Researcher: The target is the lichenan-specific phosphotransferase enzyme IIA component from Bacillota: MVDENSIFEIIAYGGNARAKAYEAIERAKNGDFDMAEKHLKEADDEMHKAHDVQTRIIQEEAQGIKQELSVLLVHAQDHLMTAMAERTLIENLIDLYRRVQELEAELKAIKRCCGDEKTDR

The starting design is a 64-residue minibinder: GRLTKKVALYYGKHFVDAAFLIDPEMGEEMLRVYEAYEASDAGDDEEAAEDFLRALLLIWHAYQ

This is the structural model for those sequences.
Amino acid sequence: MVDENSIFEIIAYGGNARAKAYEAIERAKNGDFDMAEKHLKEADDEMHKAHDVQTRIIQEEAQGIKQELSVLLVHAQDHLMTAMAERTLIENLIDLYRRVQELEAELKAIKRCCGDEKTDR
Amino acid sequence: GRLTKKVALYYGKHFVDAAFLIDPEMGEEMLRVYEAYEASDAGDDEEAAEDFLRALLLIWHAYQ
């Protein structure tokens, strides 16, 4: 039987990872890509803790101890996997915000160039 | 915990959808397992439902 404490650890680490990922996208929205990257790494650290719990459970089964797959454990795994999917999407959104910032800067340079070409009064 | 085929397919669909967002190759591998279980005559056999979900979780672990 998988220990209930391990199940709740997976849920907690998954929730922490999800929270850190959403902090990251908020930083990126405000142009703070250094803090966005830091928060993504913090999310990864939380996911790593959850994966360590999963690895221990898998290793116990590989040693010939087949454990019951309770609905609670499946729910915890679902919670973690959806947090991971959200973190992946958030990373892509941060890359998009970074590109938007780059394009805005290029557009402003073009506008200054083209606007100055018509230097009339 | 009782795992019926309906409950197993519910969670299995979540894993497949999430897997496609994380890594499309993982998503495709999980989808093949999902479709085989969906088409099977397992009914509400709880051991079959557990084996199905366990197979998806092992795929996920292999991609970590």

Where do they meet?

Modeller: The site is mostly helical. Binder helix 1 lies along target V74 to L89, a largely hydrophobic stretch that includes the acidic D78. Helix 2 touches target M81, and helix 3 reaches from the target loop around L69 to target H51. All structures and binding changes here are computed, not measured.

Researcher: Does binding get worse or better with the binder mutation D51F?

Modeller: Far worse, the prediction says. In helix 3, D51 forms a salt bridge with target K66, which phenylalanine cannot make. The variant has no reliable placement on the target, so the cause is uncertain. The starting design remains the incumbent, the best so far, on which the next trial builds.

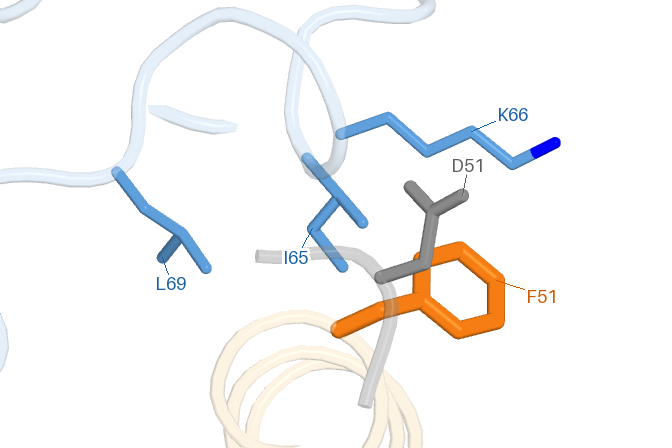
D51F with target I65, K66 and L69, showing the old side chain in gray, the new in orange and target residues in blue. Only one of the repeated predictions is pictured each time, with dashes for its possible hydrogen bonds; some don't hold up in repeat predictions, and the text doesn't count them.

Researcher: What is the expected outcome of F15H?

Modeller: Probably unchanged binding, so the incumbent stays. F15 in helix 1 rests against target Q77, D78 and M81. Histidine gives up Q77 but keeps the others, suggesting that a smaller, more polar ring suffices.

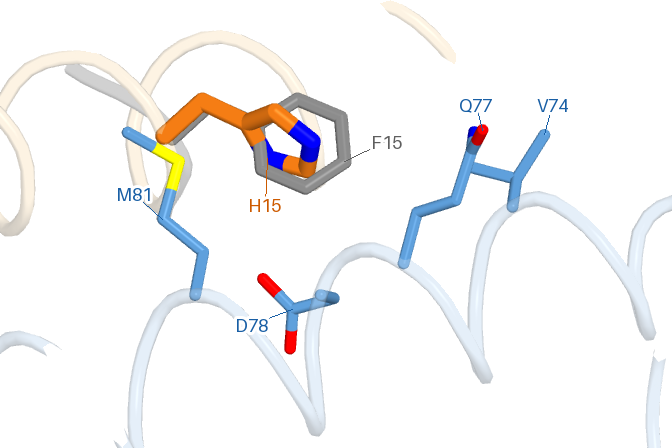
F15H with target V74, Q77, D78 and M81.

Researcher: Do L21K, E50L and Q64T together gain affinity?

Modeller: No, predicted affinity falls sharply, and none is kept. In the incumbent, L21 touches target A85 and L89, E50 touches target L69, and Q64 hydrogen-bonds to target H51 and Q54. No dependable complex emerges for the variant, and the blame cannot be assigned to any one mutation.

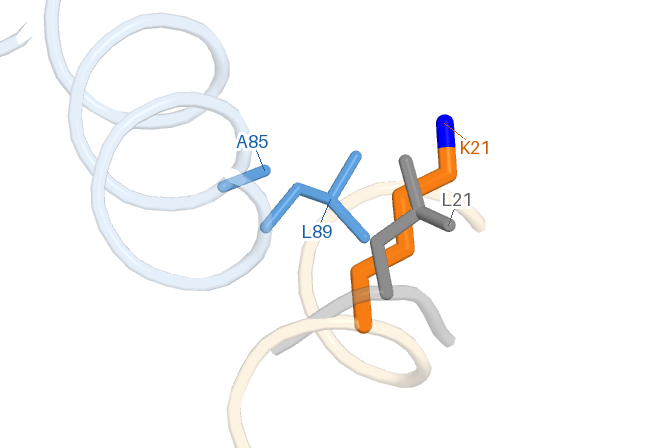
L21K with target A85 and L89.

Researcher: If we make L21S, do we lose affinity?

Modeller: Yes, modelled affinity falls, so leucine stays. Serine only grazes target A85 and T88 and loses L89, suggesting that this helix 1 position needs nonpolar bulk. The salt bridges from binder E47 and D51 to target K66 also disappear.

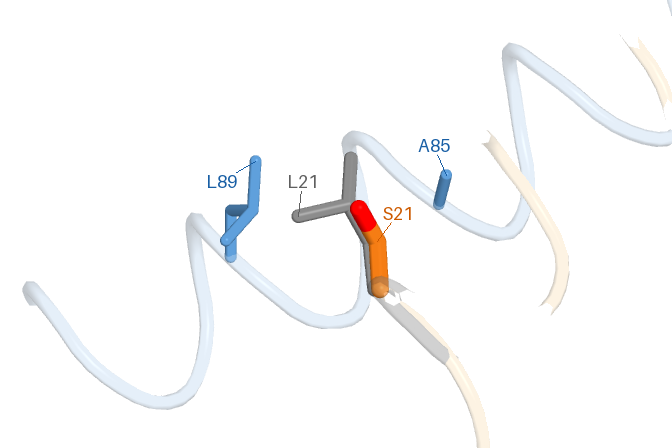
L21S with target A85 and L89.

Researcher: Is binding worse or better with H14R?

Modeller: Better, by prediction, and R14 joins the incumbent. Histidine in helix 1 hydrogen-bonds to target D78. Arginine still lies against D78 and forms a salt bridge with it, so charge pairing plausibly explains the gain.

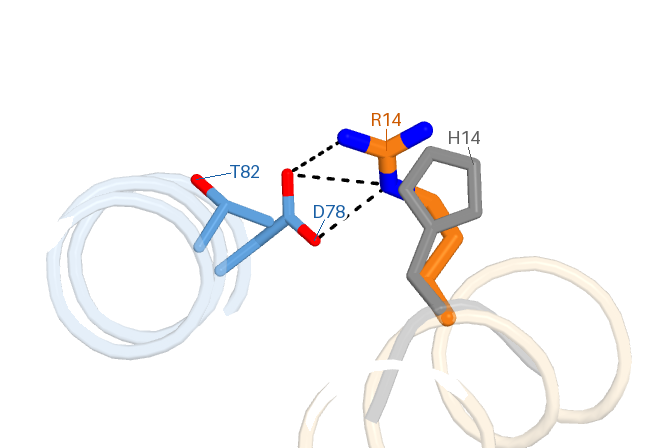
H14R with target D78 and T82.

Researcher: What should we expect from G1F?

Modeller: Diminished binding is predicted, so glycine stays. At the binder's N terminus, phenylalanine turns a glancing contact with target V71 into real packing, while binder W60 loses target Q77. That distant loss may matter, but the contacts give no clear explanation.

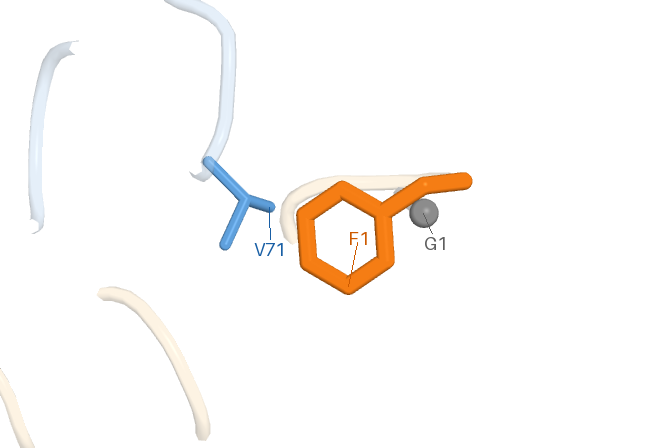
G1F with target V71.

Researcher: Is Y11R a gain-of-affinity mutation?

Modeller: No, it greatly reduces computed affinity and is dropped. Y11 in helix 1 lies across target V74, H75 and D78. The arginine variant cannot be placed with confidence. Perhaps a flexible, charged chain cannot replace the ring's broad surface, even with an acid nearby.

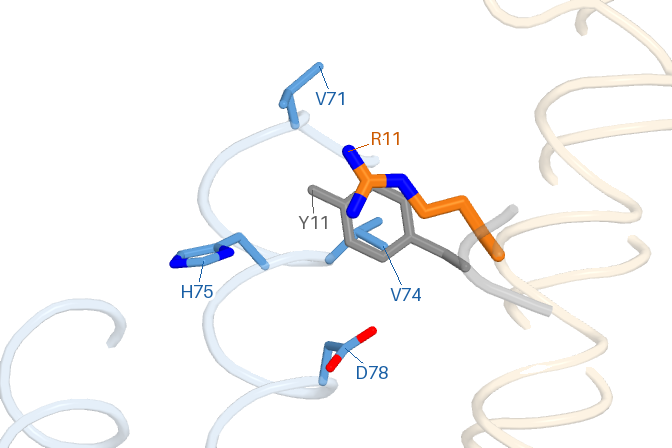
Y11R with target V71, V74, H75 and D78.

Researcher: Does I22K cost us affinity?

Modeller: Yes, predicted affinity drops, and the incumbent stands. I22 in helix 1 covers target M81, M84 and A85, whereas lysine keeps only M84. Binder M30 also loses target M81, and binder W60 loses target Q54 and Q77. A charge seems ill suited to this nonpolar patch.

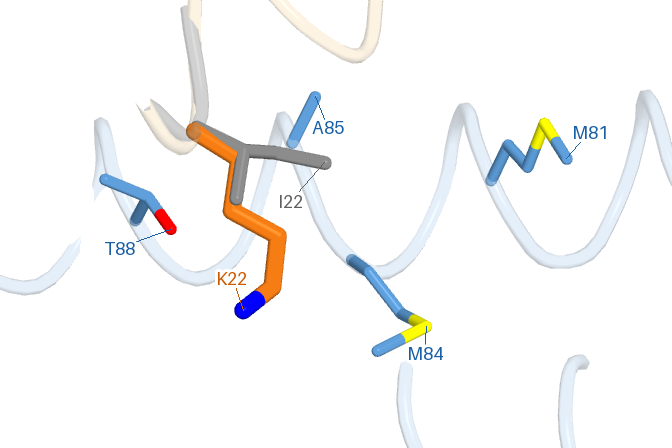
I22K with target M81, M84, A85 and T88.

Researcher: Does A18N make binding worse or better?

Modeller: Far better in the prediction, so N18 is carried forward. Alanine in helix 1 touches only target M81. Asparagine also reaches target A85 and hydrogen-bonds to T82. Binder R14 gains its own hydrogen bond to that threonine, and binder L57 picks up target L69. A compact polar side chain appears to fill the space while pairing with the hydroxyl.

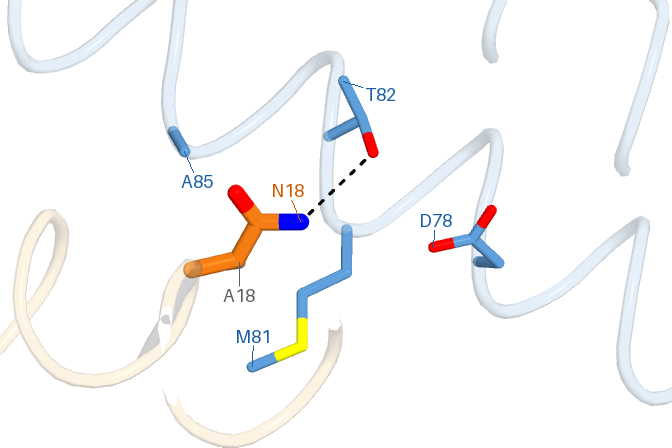
A18N with target D78, M81, T82 and A85.

Researcher: What is the expected outcome of L21I, E50Q and L53I together?

Modeller: Probably improved binding, and all three enter the incumbent. Binder I21 adds target T88 to A85 and L89. In helix 3, Q50 removes a negative charge beside target E68 and hydrogen-bonds to the target L69 backbone. Binder I53 touches target L69 and V74, as leucine does. Binder R54 and L57 lose packing against target E61 and L69, respectively. This trial alone cannot divide the credit.

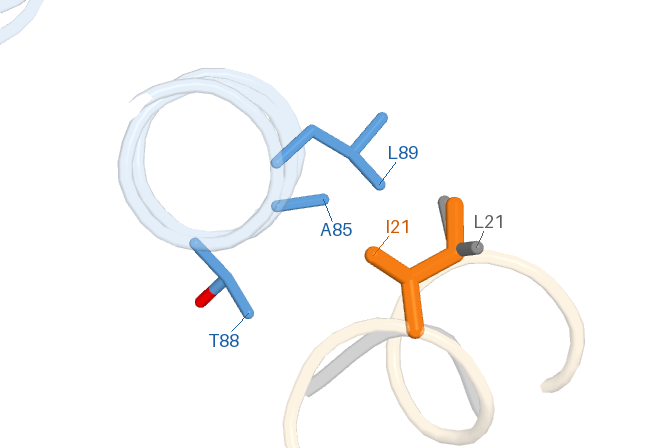
L21I with target A85, T88 and L89.

Researcher: Does Q50L raise affinity?

Modeller: No, it lowers predicted affinity, so Q50 stays. Leucine loses the contacts with target E68 and L69, backbone hydrogen bond included, and merely brushes S70. Binder I53 also loses target L69, and binder R54 loses its bond to the target Q67 backbone. This loop seems to prefer a polar neighbour.

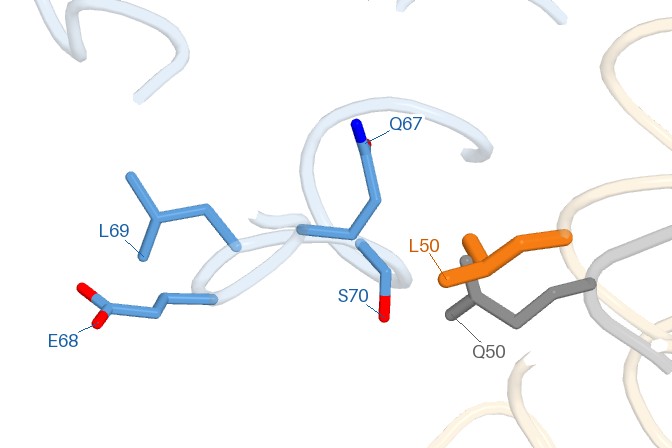
Q50L with target Q67, E68, L69 and S70.

Researcher: If we make R14M, do we lose affinity?

Modeller: Yes, computed affinity falls, and arginine is retained. Methionine still touches target D78 but makes neither the salt bridge to it nor the hydrogen bond to target T82. That suggests arginine's charged tip matters beyond simple packing.

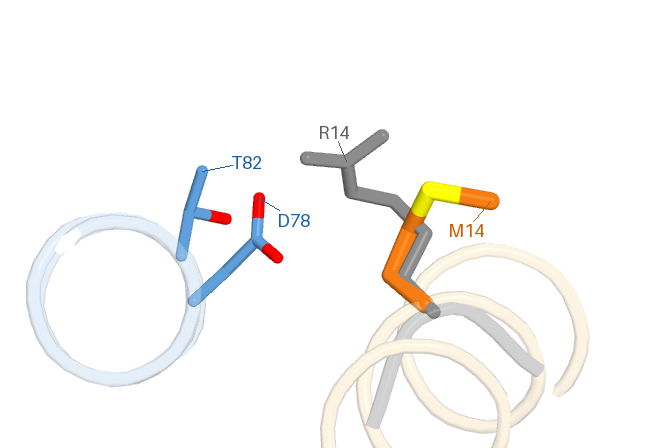
R14M with target D78 and T82.

Researcher: Is binding worse or better with Q50E?

Modeller: Most likely neither, by prediction, so Q50 stays. Glutamate keeps contact with target L69, but loses the backbone hydrogen bond and puts a like charge near target E68. Since this reversal costs little, the earlier combined gain probably owes more to L21I, L53I or both.

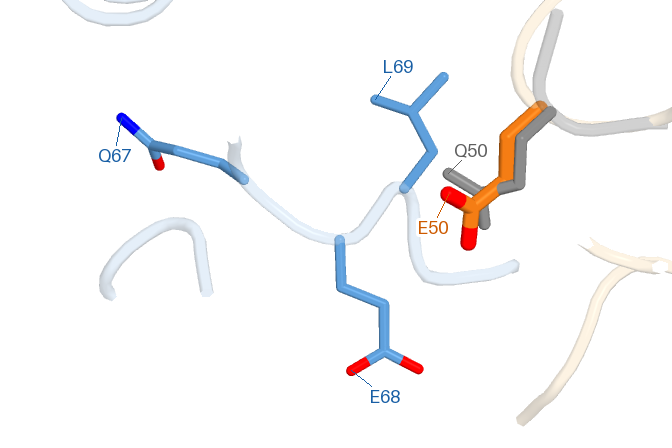
Q50E with target Q67, E68 and L69.

Researcher: What should we expect from Y11F, F15Y and I22R together?

Modeller: Weaker binding is predicted, and none is kept. Binder F11 retains tyrosine's contacts, Y15 adds a hydrogen bond to the target V74 backbone, and R22 trades target M81 for a hydrogen bond to T88. Binder H61 gains contacts with target H51 and T55, but binder M26 and M30 lose target M81, and binder W60 loses target Q77. Lost packing may outweigh the new bonds, though no mutation is isolated.

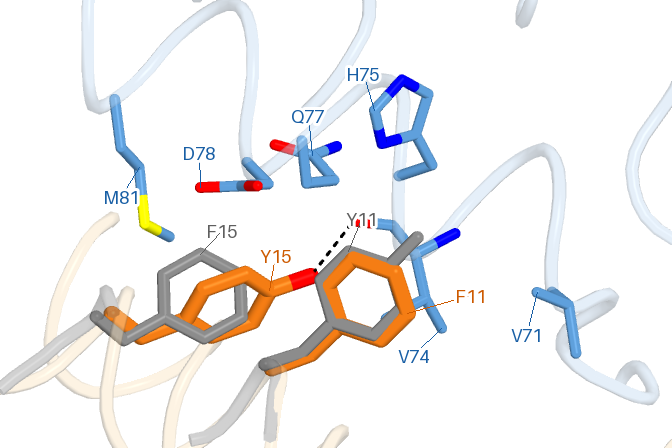
F15Y and Y11F with target V71, V74, H75, Q77, D78 and M81.

Researcher: Is M30I a gain-of-affinity mutation?

Modeller: No, modelled affinity is about the same, and the incumbent stands. M30 in helix 2 rests on target M81. The shorter isoleucine hardly reaches it, and binder I22 loses it too, so some loosening here seems tolerable.

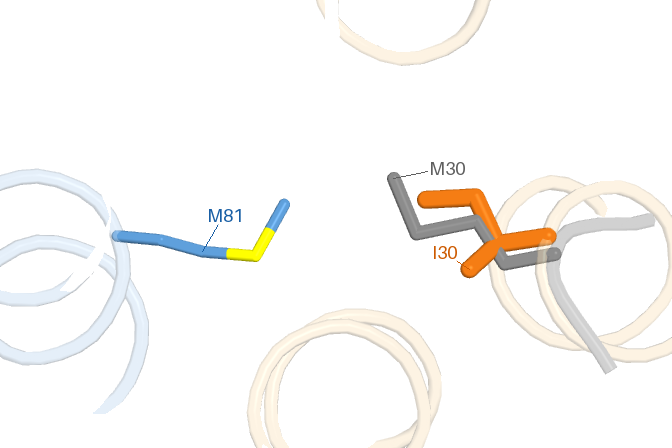
M30I with target M81.

Researcher: Do we lose affinity with R2E, V7A and Q50N together?

Modeller: No, predicted affinity is roughly kept, and the incumbent stays. Binder position 2 skims target V71 before and after, with glutamate also brushing target E68. Binder position 7 loses a faint contact with target V71. N50 keeps the packing and backbone bond with target L69, though not the E68 contact. These changes appear minor, but opposing effects could cancel.

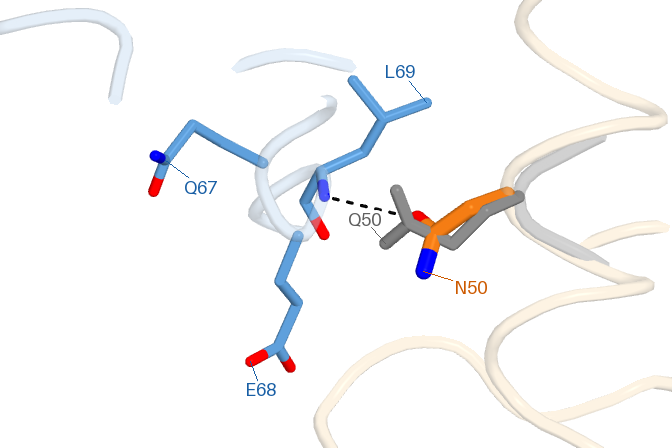
Q50N with target Q67, E68 and L69.

Researcher: Does L3V make binding worse or better?

Modeller: Neither is expected, so leucine stays. In the incumbent's N-terminal loop, L3 only grazes target L69, V71 and V74. Valine settles against V71, with no evident benefit.

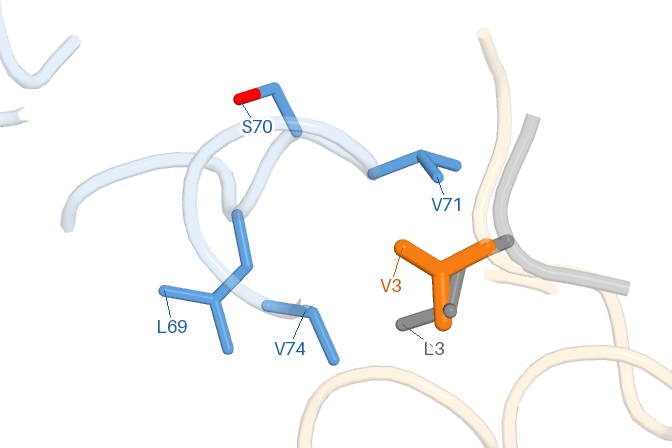
L3V with target L69, S70, V71 and V74.

Researcher: What is the expected outcome of N18W?

Modeller: Probably much diminished binding, so N18 stays. Tryptophan keeps contact with target M81 and A85 and hydrogen-bonds to D78 as well as T82, but binder R14 loses its bond to T82. The large ring may crowd the site, though the contacts alone do not explain so large a drop.

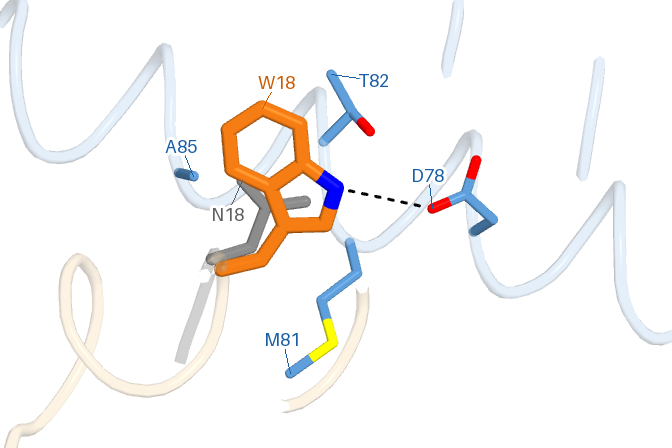
N18W with target D78, M81, T82 and A85.

Researcher: Which design is best overall?

Modeller: The incumbent carrying H14R, A18N, L21I, E50Q and L53I, which has a confidently modelled interface and is predicted to bind far better than the start: GRLTKKVALYYGKRFVDNAFIIDPEMGEEMLRVYEAYEASDAGDDEEAAQDFIRALLLIWHAYQ

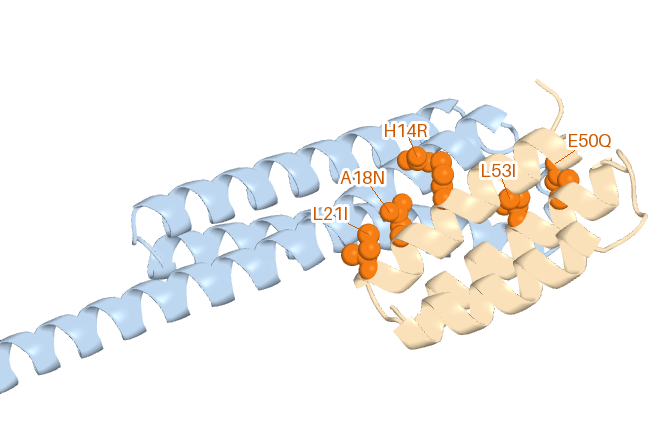
The final complex, with the target in pale blue, the binder in pale orange and side chains that differ from the start as orange spheres.

Researcher: What does this target want from a binder?

Modeller: On binder helix 1, the predictions favor a polar centre flanked by packing. That means arginine at 14 for target D78, and a compact hydrogen-bonding residue, asparagine, at 18 for target T82. Around them, they favor rings at 11 and 15, and branched hydrophobic residues at 21 and 22 for the target surface from M81 to L89.

On helix 3, they favor a polar residue at 50, where glutamine, glutamate and apparently asparagine all serve. Binder I53, R54, L57, W60, H61 and Q64 extend the interface, and M26 and M30 help cover target M81, though these trials say little about their best substitutes.

The predictions argue against positive charge at binder positions 11 and 22, losing the charge at 14, great bulk at 18, a small polar residue at 21, leucine at 50, and phenylalanine at 1 or 51. Added contacts do not reliably improve predicted binding, especially when existing ones are lost.